Substitutions in a minibinder against an ArsA HSP20-like domain-containing protein

The target was an ArsA HSP20-like domain-containing protein from Sulfolobaceae.

Target sequence: MPAYKDLYDLIKSVIEKEISRVEREFERLEKEIEEETKGIYSPLYSFYESEDSYYYLIDVPNIDMSTVYVKVEKHNLRIRCKDKANREYVLNLRLPEDADENSLKVTRAKWLLRISVKRKSV

Starting binder sequence: SIEEEGKARVENQLRAARDASRSQRREIGIRLTVQWYRRNGIRLSAEEALREFADAFVEVERELAQ

All structures and outcomes here were predicted by computation, and none was measured in an experiment.

1. L50D replaced a leucine in the binder's third helix that rested against target Tyr8 and Ile15. Predicted binding was greatly reduced relative to the starting design, and the mutant could not be placed reliably on the target. A carboxylate probably made a poor partner for these hydrophobic side chains.

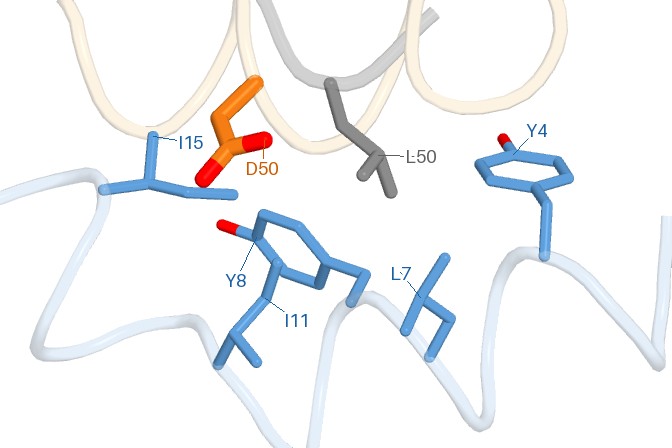
L50D near target Tyr8, Ile11 and Ile15, with the old side chain gray, the new one orange and target residues blue. Each close-up shows one of several predicted models, with close polar atoms joined by dashes; a bond that most other predictions lack is treated as absent in the text.

2. R9Y, R26Y and Q35W were made together. Binder Arg9, in helix 1, formed a salt bridge with target Asp59 and touched Pro61. In binder helix 2, Arg26 had no lasting contact, while Gln35 met target Val22 and Leu44 and hydrogen-bonded to the Tyr45 backbone. Computed binding went down sharply, leaving no dependable pose. Lost polar bonds or added bulk could have been responsible, but no substitution could be singled out.

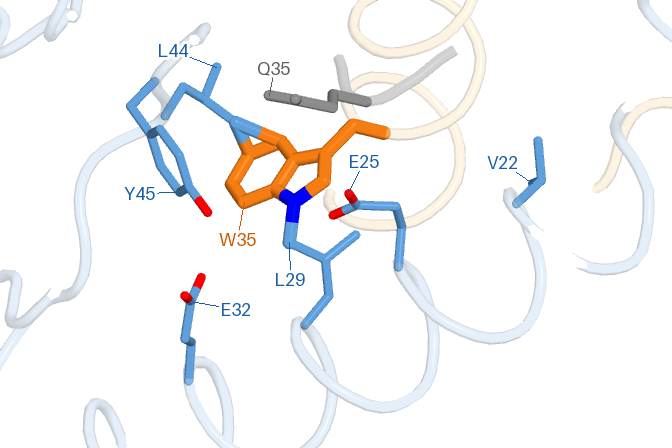
Q35W beside target Val22, Leu44 and Tyr45.

3. I28T changed a helix 2 residue lying on target strand residues Ser46 and Tyr48. By the model, this mutant was far less likely to bind, and its placement was uncertain. Threonine keeps the branching of isoleucine but is shorter and polar, so it probably covered the strand less well.

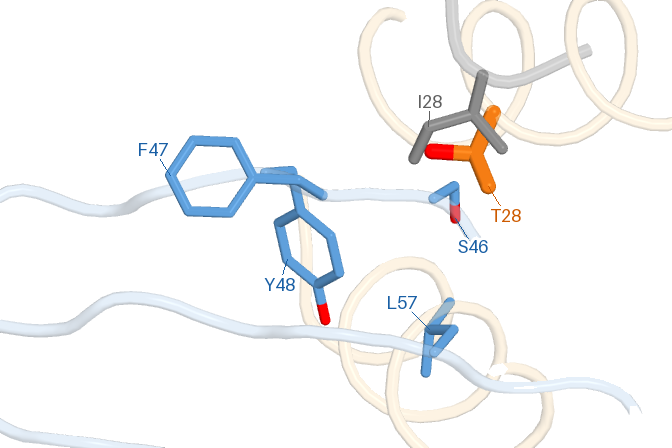
I28T with target Ser46, Tyr48 and Leu57.

4. R9W put tryptophan in place of the helix 1 arginine that met target Asp59 and Pro61. The modelled interface deteriorated severely, and no trustworthy pose emerged. A bulky, neutral ring cannot form the salt bridge to target Asp59, which suggested that charge or flexibility mattered here.

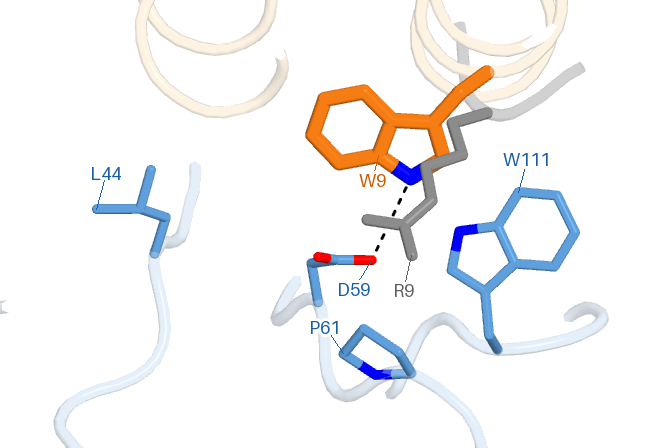
R9W near target Asp59, Pro61 and Trp111.

5. E27G removed a helix 2 glutamate that sat close to the like charge of target Glu18. Predicted binding fell steeply, with no well-defined complex. The contacts did not explain this, since removing a repulsion should help; glycine may instead have destabilized the helix.

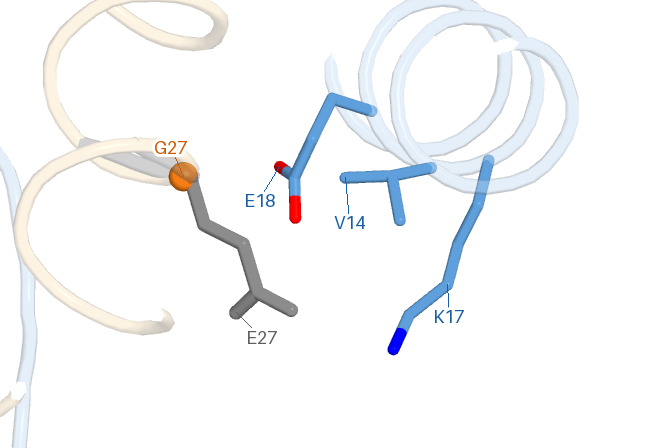
E27G opposite target Val14, Lys17 and Glu18.

6. A20L enlarged an alanine that touched target Tyr48 from the loop between binder helices 1 and 2. Computed binding went far down. The leucine still met that tyrosine, but binder Asp19 lost its hydrogen bond to it, and binder Asn12 and Ala16 lost contact with target Leu112 and Leu57, respectively. The extra bulk seemed to lift neighboring residues off the strands.

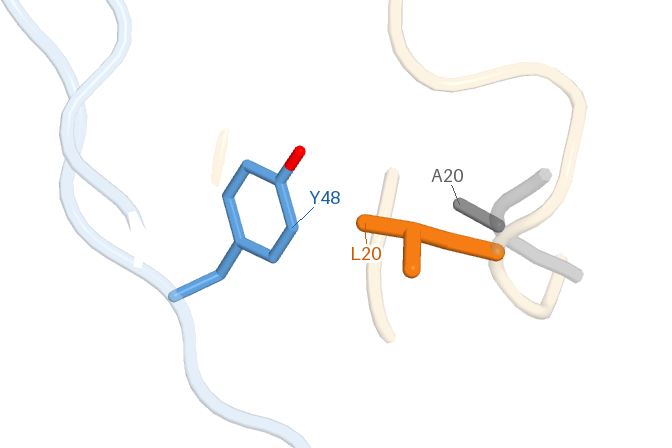
A20L against target Tyr48.

7. The next mutant combined R39G, R43Q and E47I. Binder Arg39, in helix 2, touched target Phe26 and Leu44 and hydrogen-bonded to the Ser42 backbone. In the following loop, binder Arg43 paired with target Glu23, while Glu47 in binder helix 3 only grazed target Tyr8. Predicted binding was reduced. None of the new residues held a contact, although binder Phe53 and Phe57 reached target Ile11 and Leu7. Losing the arginine interactions was a plausible cause, but the effects were not separated.

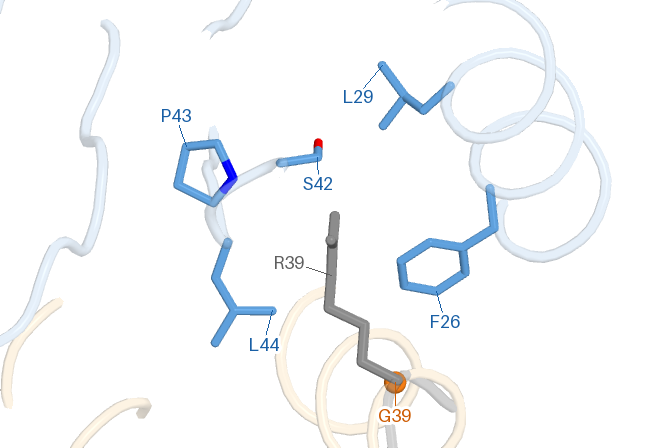
R39G near target Phe26, Ser42 and Leu44.

8. E11R, L32I and Q35Y were introduced together. Binder Glu11, in helix 1, had no regular partner. In helix 2, binder Leu32 touched target Ser46, and binder Gln35 met target Val22, Leu44 and the Tyr45 backbone. The modelled interface improved, and this became the best design so far. Binder Arg11 also lacked a partner, while Ile32 lay against target Leu44 and Tyr45. Binder Tyr35 contacted target Val22, Glu25, Phe26 and Leu44 and hydrogen-bonded to Ser42. Binder Gln13 gained a hydrogen bond to the target Leu57 backbone. Closer packing around target Leu44 may have helped, though no single substitution could be credited.

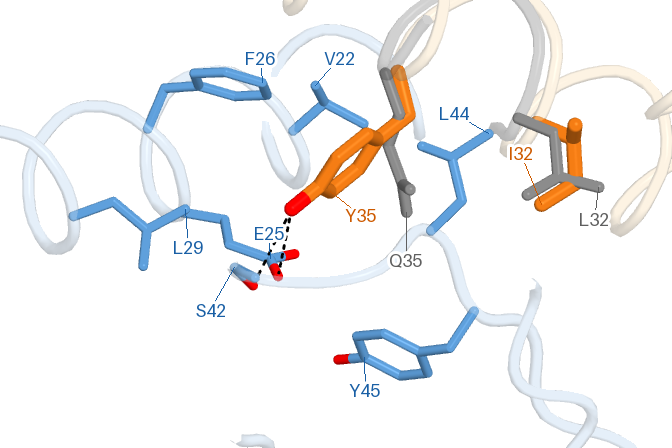
Q35Y and L32I among target Val22, Phe26, Ser42, Leu44 and Tyr45.

9. R38W replaced a helix 2 arginine that touched target Val22 and Phe26 and formed salt bridges with Glu23 and Glu30. The mutant was less likely to bind than mutant 8, by the model. Tryptophan lay against target Glu23 and Phe26, while binder Arg39 lost its contact with that phenylalanine. The large ring may have crowded its neighbors.

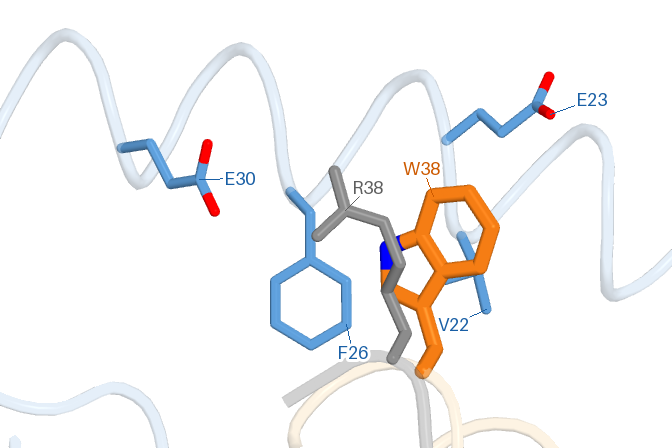
R38W facing target Val22, Glu23, Phe26 and Glu30.

10. D19A trimmed the loop aspartate that hydrogen-bonded to target Tyr48 and formed a salt bridge with Arg114. Predicted binding was greatly reduced. Alanine made no lasting contact and the binder shifted, with its Asn12 leaving target Lys110 and Leu112. The aspartate's polar bonds probably anchored this end of the interface.

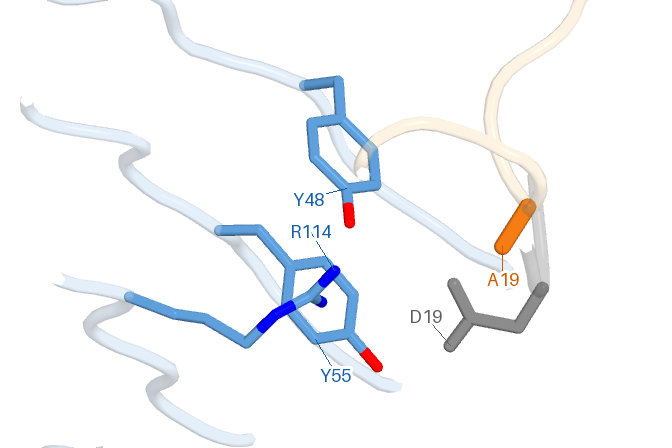
D19A with target Tyr48, Tyr55 and Arg114.

11. A20R placed a long, charged side chain where the loop alanine touched target Tyr48. Computed binding dropped heavily, and the binder had no reliable position. Taken with the leucine mutant, this suggested that the site had little room for a large side chain, whether hydrophobic or charged.

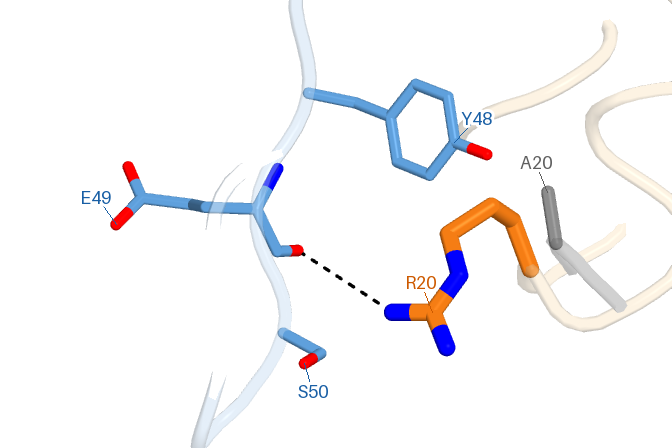
A20R beside target Tyr48, Glu49 and Ser50.

12. L50F changed the helix 3 leucine, which touched target Ile15 in the best design so far. The modelled interface deteriorated. Phenylalanine reached target Leu7, Tyr8 and Ile11 as well as Ile15, but binder Arg38 lost its salt bridge to target Glu30 and binder Tyr35 left target Glu25. Accommodating the ring may have disturbed the fit elsewhere.

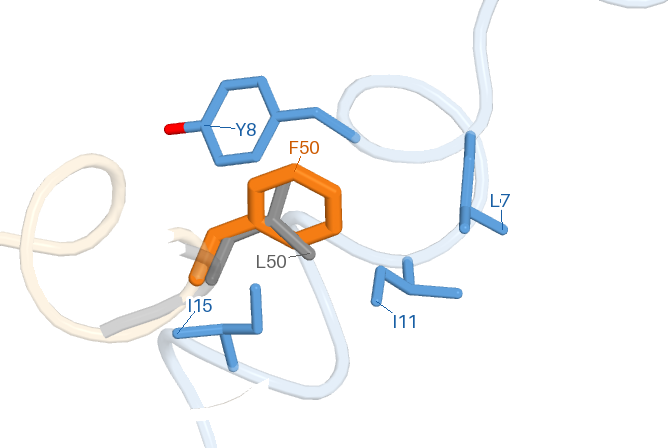
L50F among target Leu7, Tyr8, Ile11 and Ile15.

13. R38E reversed the charge of the helix 2 residue that paired with target Glu23 and Glu30 and touched Val22 and Phe26. Computed binding went up, and the substitution was carried forward. Binder Glu38 retained only the contact with target Phe26. Binder Ile30, Val34 and Tyr35 released target Ile15, Ile19 and Val22, while binder Arg9 gained target Leu44 and binder Ile32 gained target Ser46. Local charges did not explain the gain; the binder may have settled better on the strands as it drew away from the target's N-terminal region.

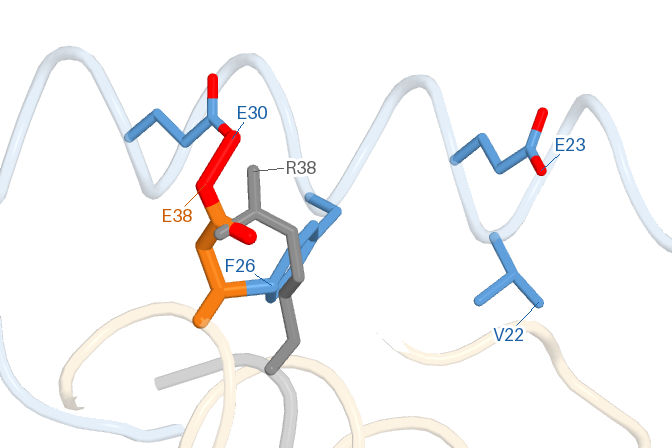
R38E facing target Val22, Glu23, Phe26 and Glu30.

14. Q24K, R31L and R39F were combined in helix 2. Binder Gln24, Arg31 and Arg39 hydrogen-bonded to the target backbone at Glu49, Tyr45 and Ser42, respectively, and Arg31 also formed a salt bridge with target Glu25. Predicted binding was far below that of mutant 13, and no credible pose remained. Disrupting these backbone bonds together was a likely cause, although each substitution's share was unknown.

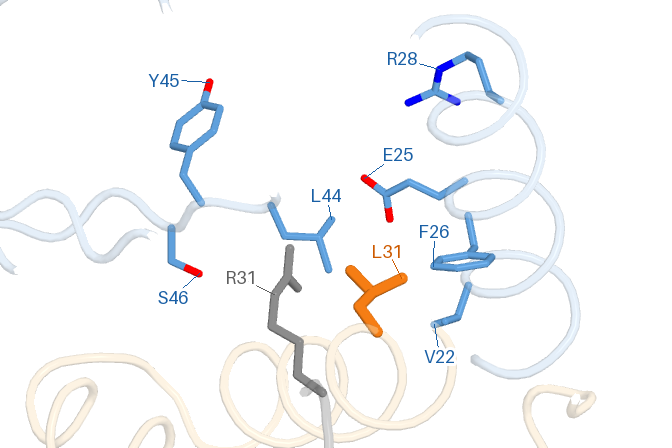
R31L near target Glu25, Arg28, Tyr45 and Ser46.

15. A17G removed the methyl group with which this loop residue touched target Tyr48. By the model, the mutant was much less likely to bind. Glycine only brushed target Tyr48 and Leu57, and binder Ile32 and Trp36 lost target Ser46 and Leu44, respectively. A packing gap and a more flexible loop could both have contributed.

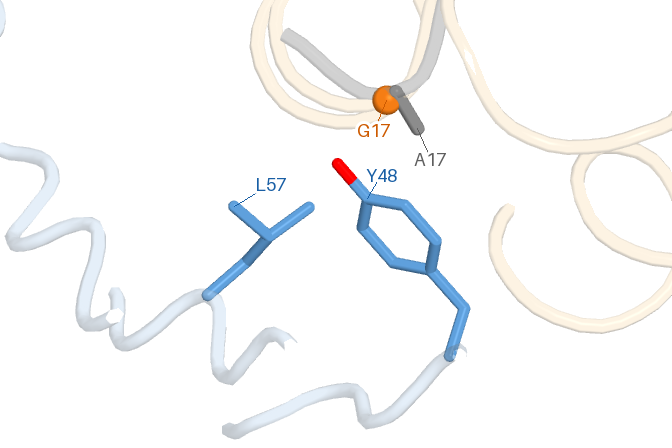
A17G beside target Tyr48 and Leu57.

16. Y35V shortened the helix 2 tyrosine, which by then only skimmed target Leu44 and Tyr45. Computed binding went down. Valine touched target Leu44, but binder Ile32 lost target Ser46. The short, branched side chain cannot hydrogen-bond and is less suited to a helix, either of which may have mattered.

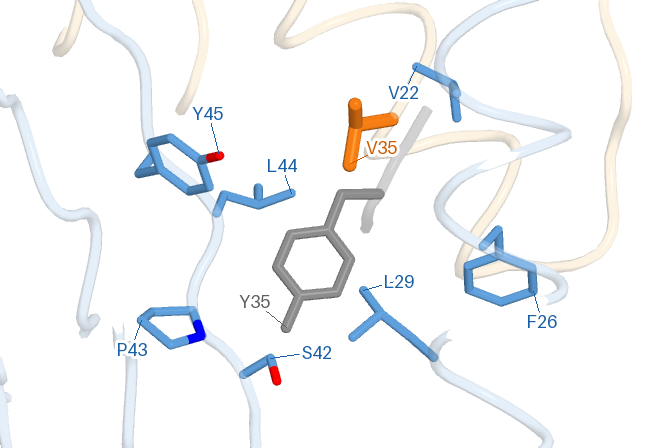
Y35V with target Phe26, Leu44 and Tyr45.

17. R31K exchanged the helix 2 arginine that paired with target Glu25, hydrogen-bonded to Tyr45 and touched Ser46. Predicted binding was essentially unchanged, and the substitution was not kept. Lysine retained only packing against target Tyr45. The arginine's polar bonds apparently gave little net benefit, perhaps because it also lay near the like charge of target Arg28.

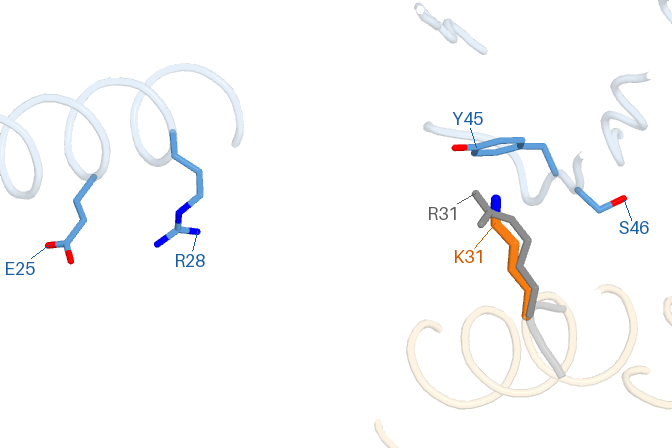
R31K near target Glu25, Arg28, Tyr45 and Ser46.

18. Y35Q put the starting glutamine back in place of the tyrosine that lightly touched target Leu44 and Tyr45. Predicted binding was improved over mutant 13, and the substitution was kept. Glutamine packed against both target residues and hydrogen-bonded to the Tyr45 backbone. Its flexible amide probably reached a bond that neither tyrosine nor valine supplied in this setting.

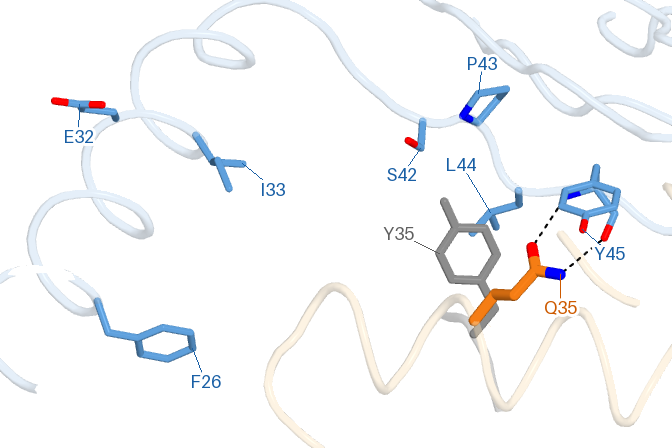
Y35Q beside target Ser42, Leu44 and Tyr45.

Mutant 18 was the best design overall. It differed from the start by E11R, L32I and R38E, and its predicted binding was greatly improved, with a confidently modelled interface.

Final binder sequence: SIEEEGKARVRNQLRAARDASRSQRREIGIRITVQWYERNGIRLSAEEALREFADAFVEVERELAQ

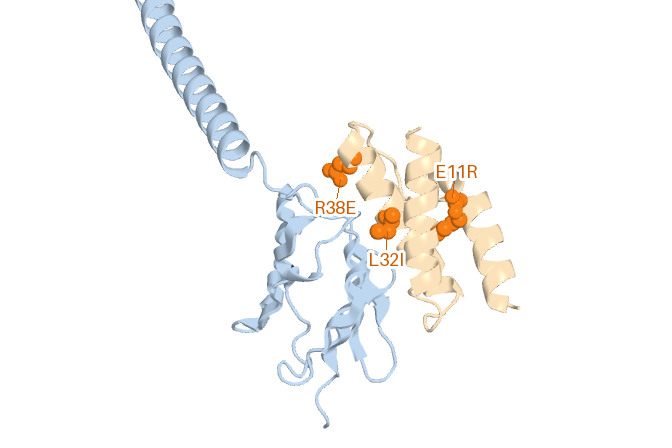
The final complex, with the target pale blue, the binder pale orange and the side chains changed by E11R, L32I and R38E as orange spheres.

The predictions favored a binder that followed the target from Ser42 to Glu49 and covered the neighboring Leu57 and Leu112. Around target Tyr48, they favored alanine at binder positions 17 and 20, hydrophobic Ile28, and Asp19, which also paired with target Arg114. In helix 1, binder Arg9 supplied a positive charge for target Asp59, alongside contacts from binder Asn12 and Gln13, which were never varied. In helix 2, binder Ile32 and Trp36 covered target Leu44, while the long polar side chains of binder Gln24, Gln35 and Arg39 bonded to the target backbone; of these, only position 35 was tested alone. Binder position 31 accepted arginine or lysine, position 38 did best with glutamate, and position 50 with leucine.

The predictions disfavored glycine at binder positions 17 and 27, bulk at 20, tryptophan at 9 or 38, alanine at 19, threonine at 28 and valine at 35. Extra contacts with the target's N-terminal region seemed to count for less than a close fit along its strands.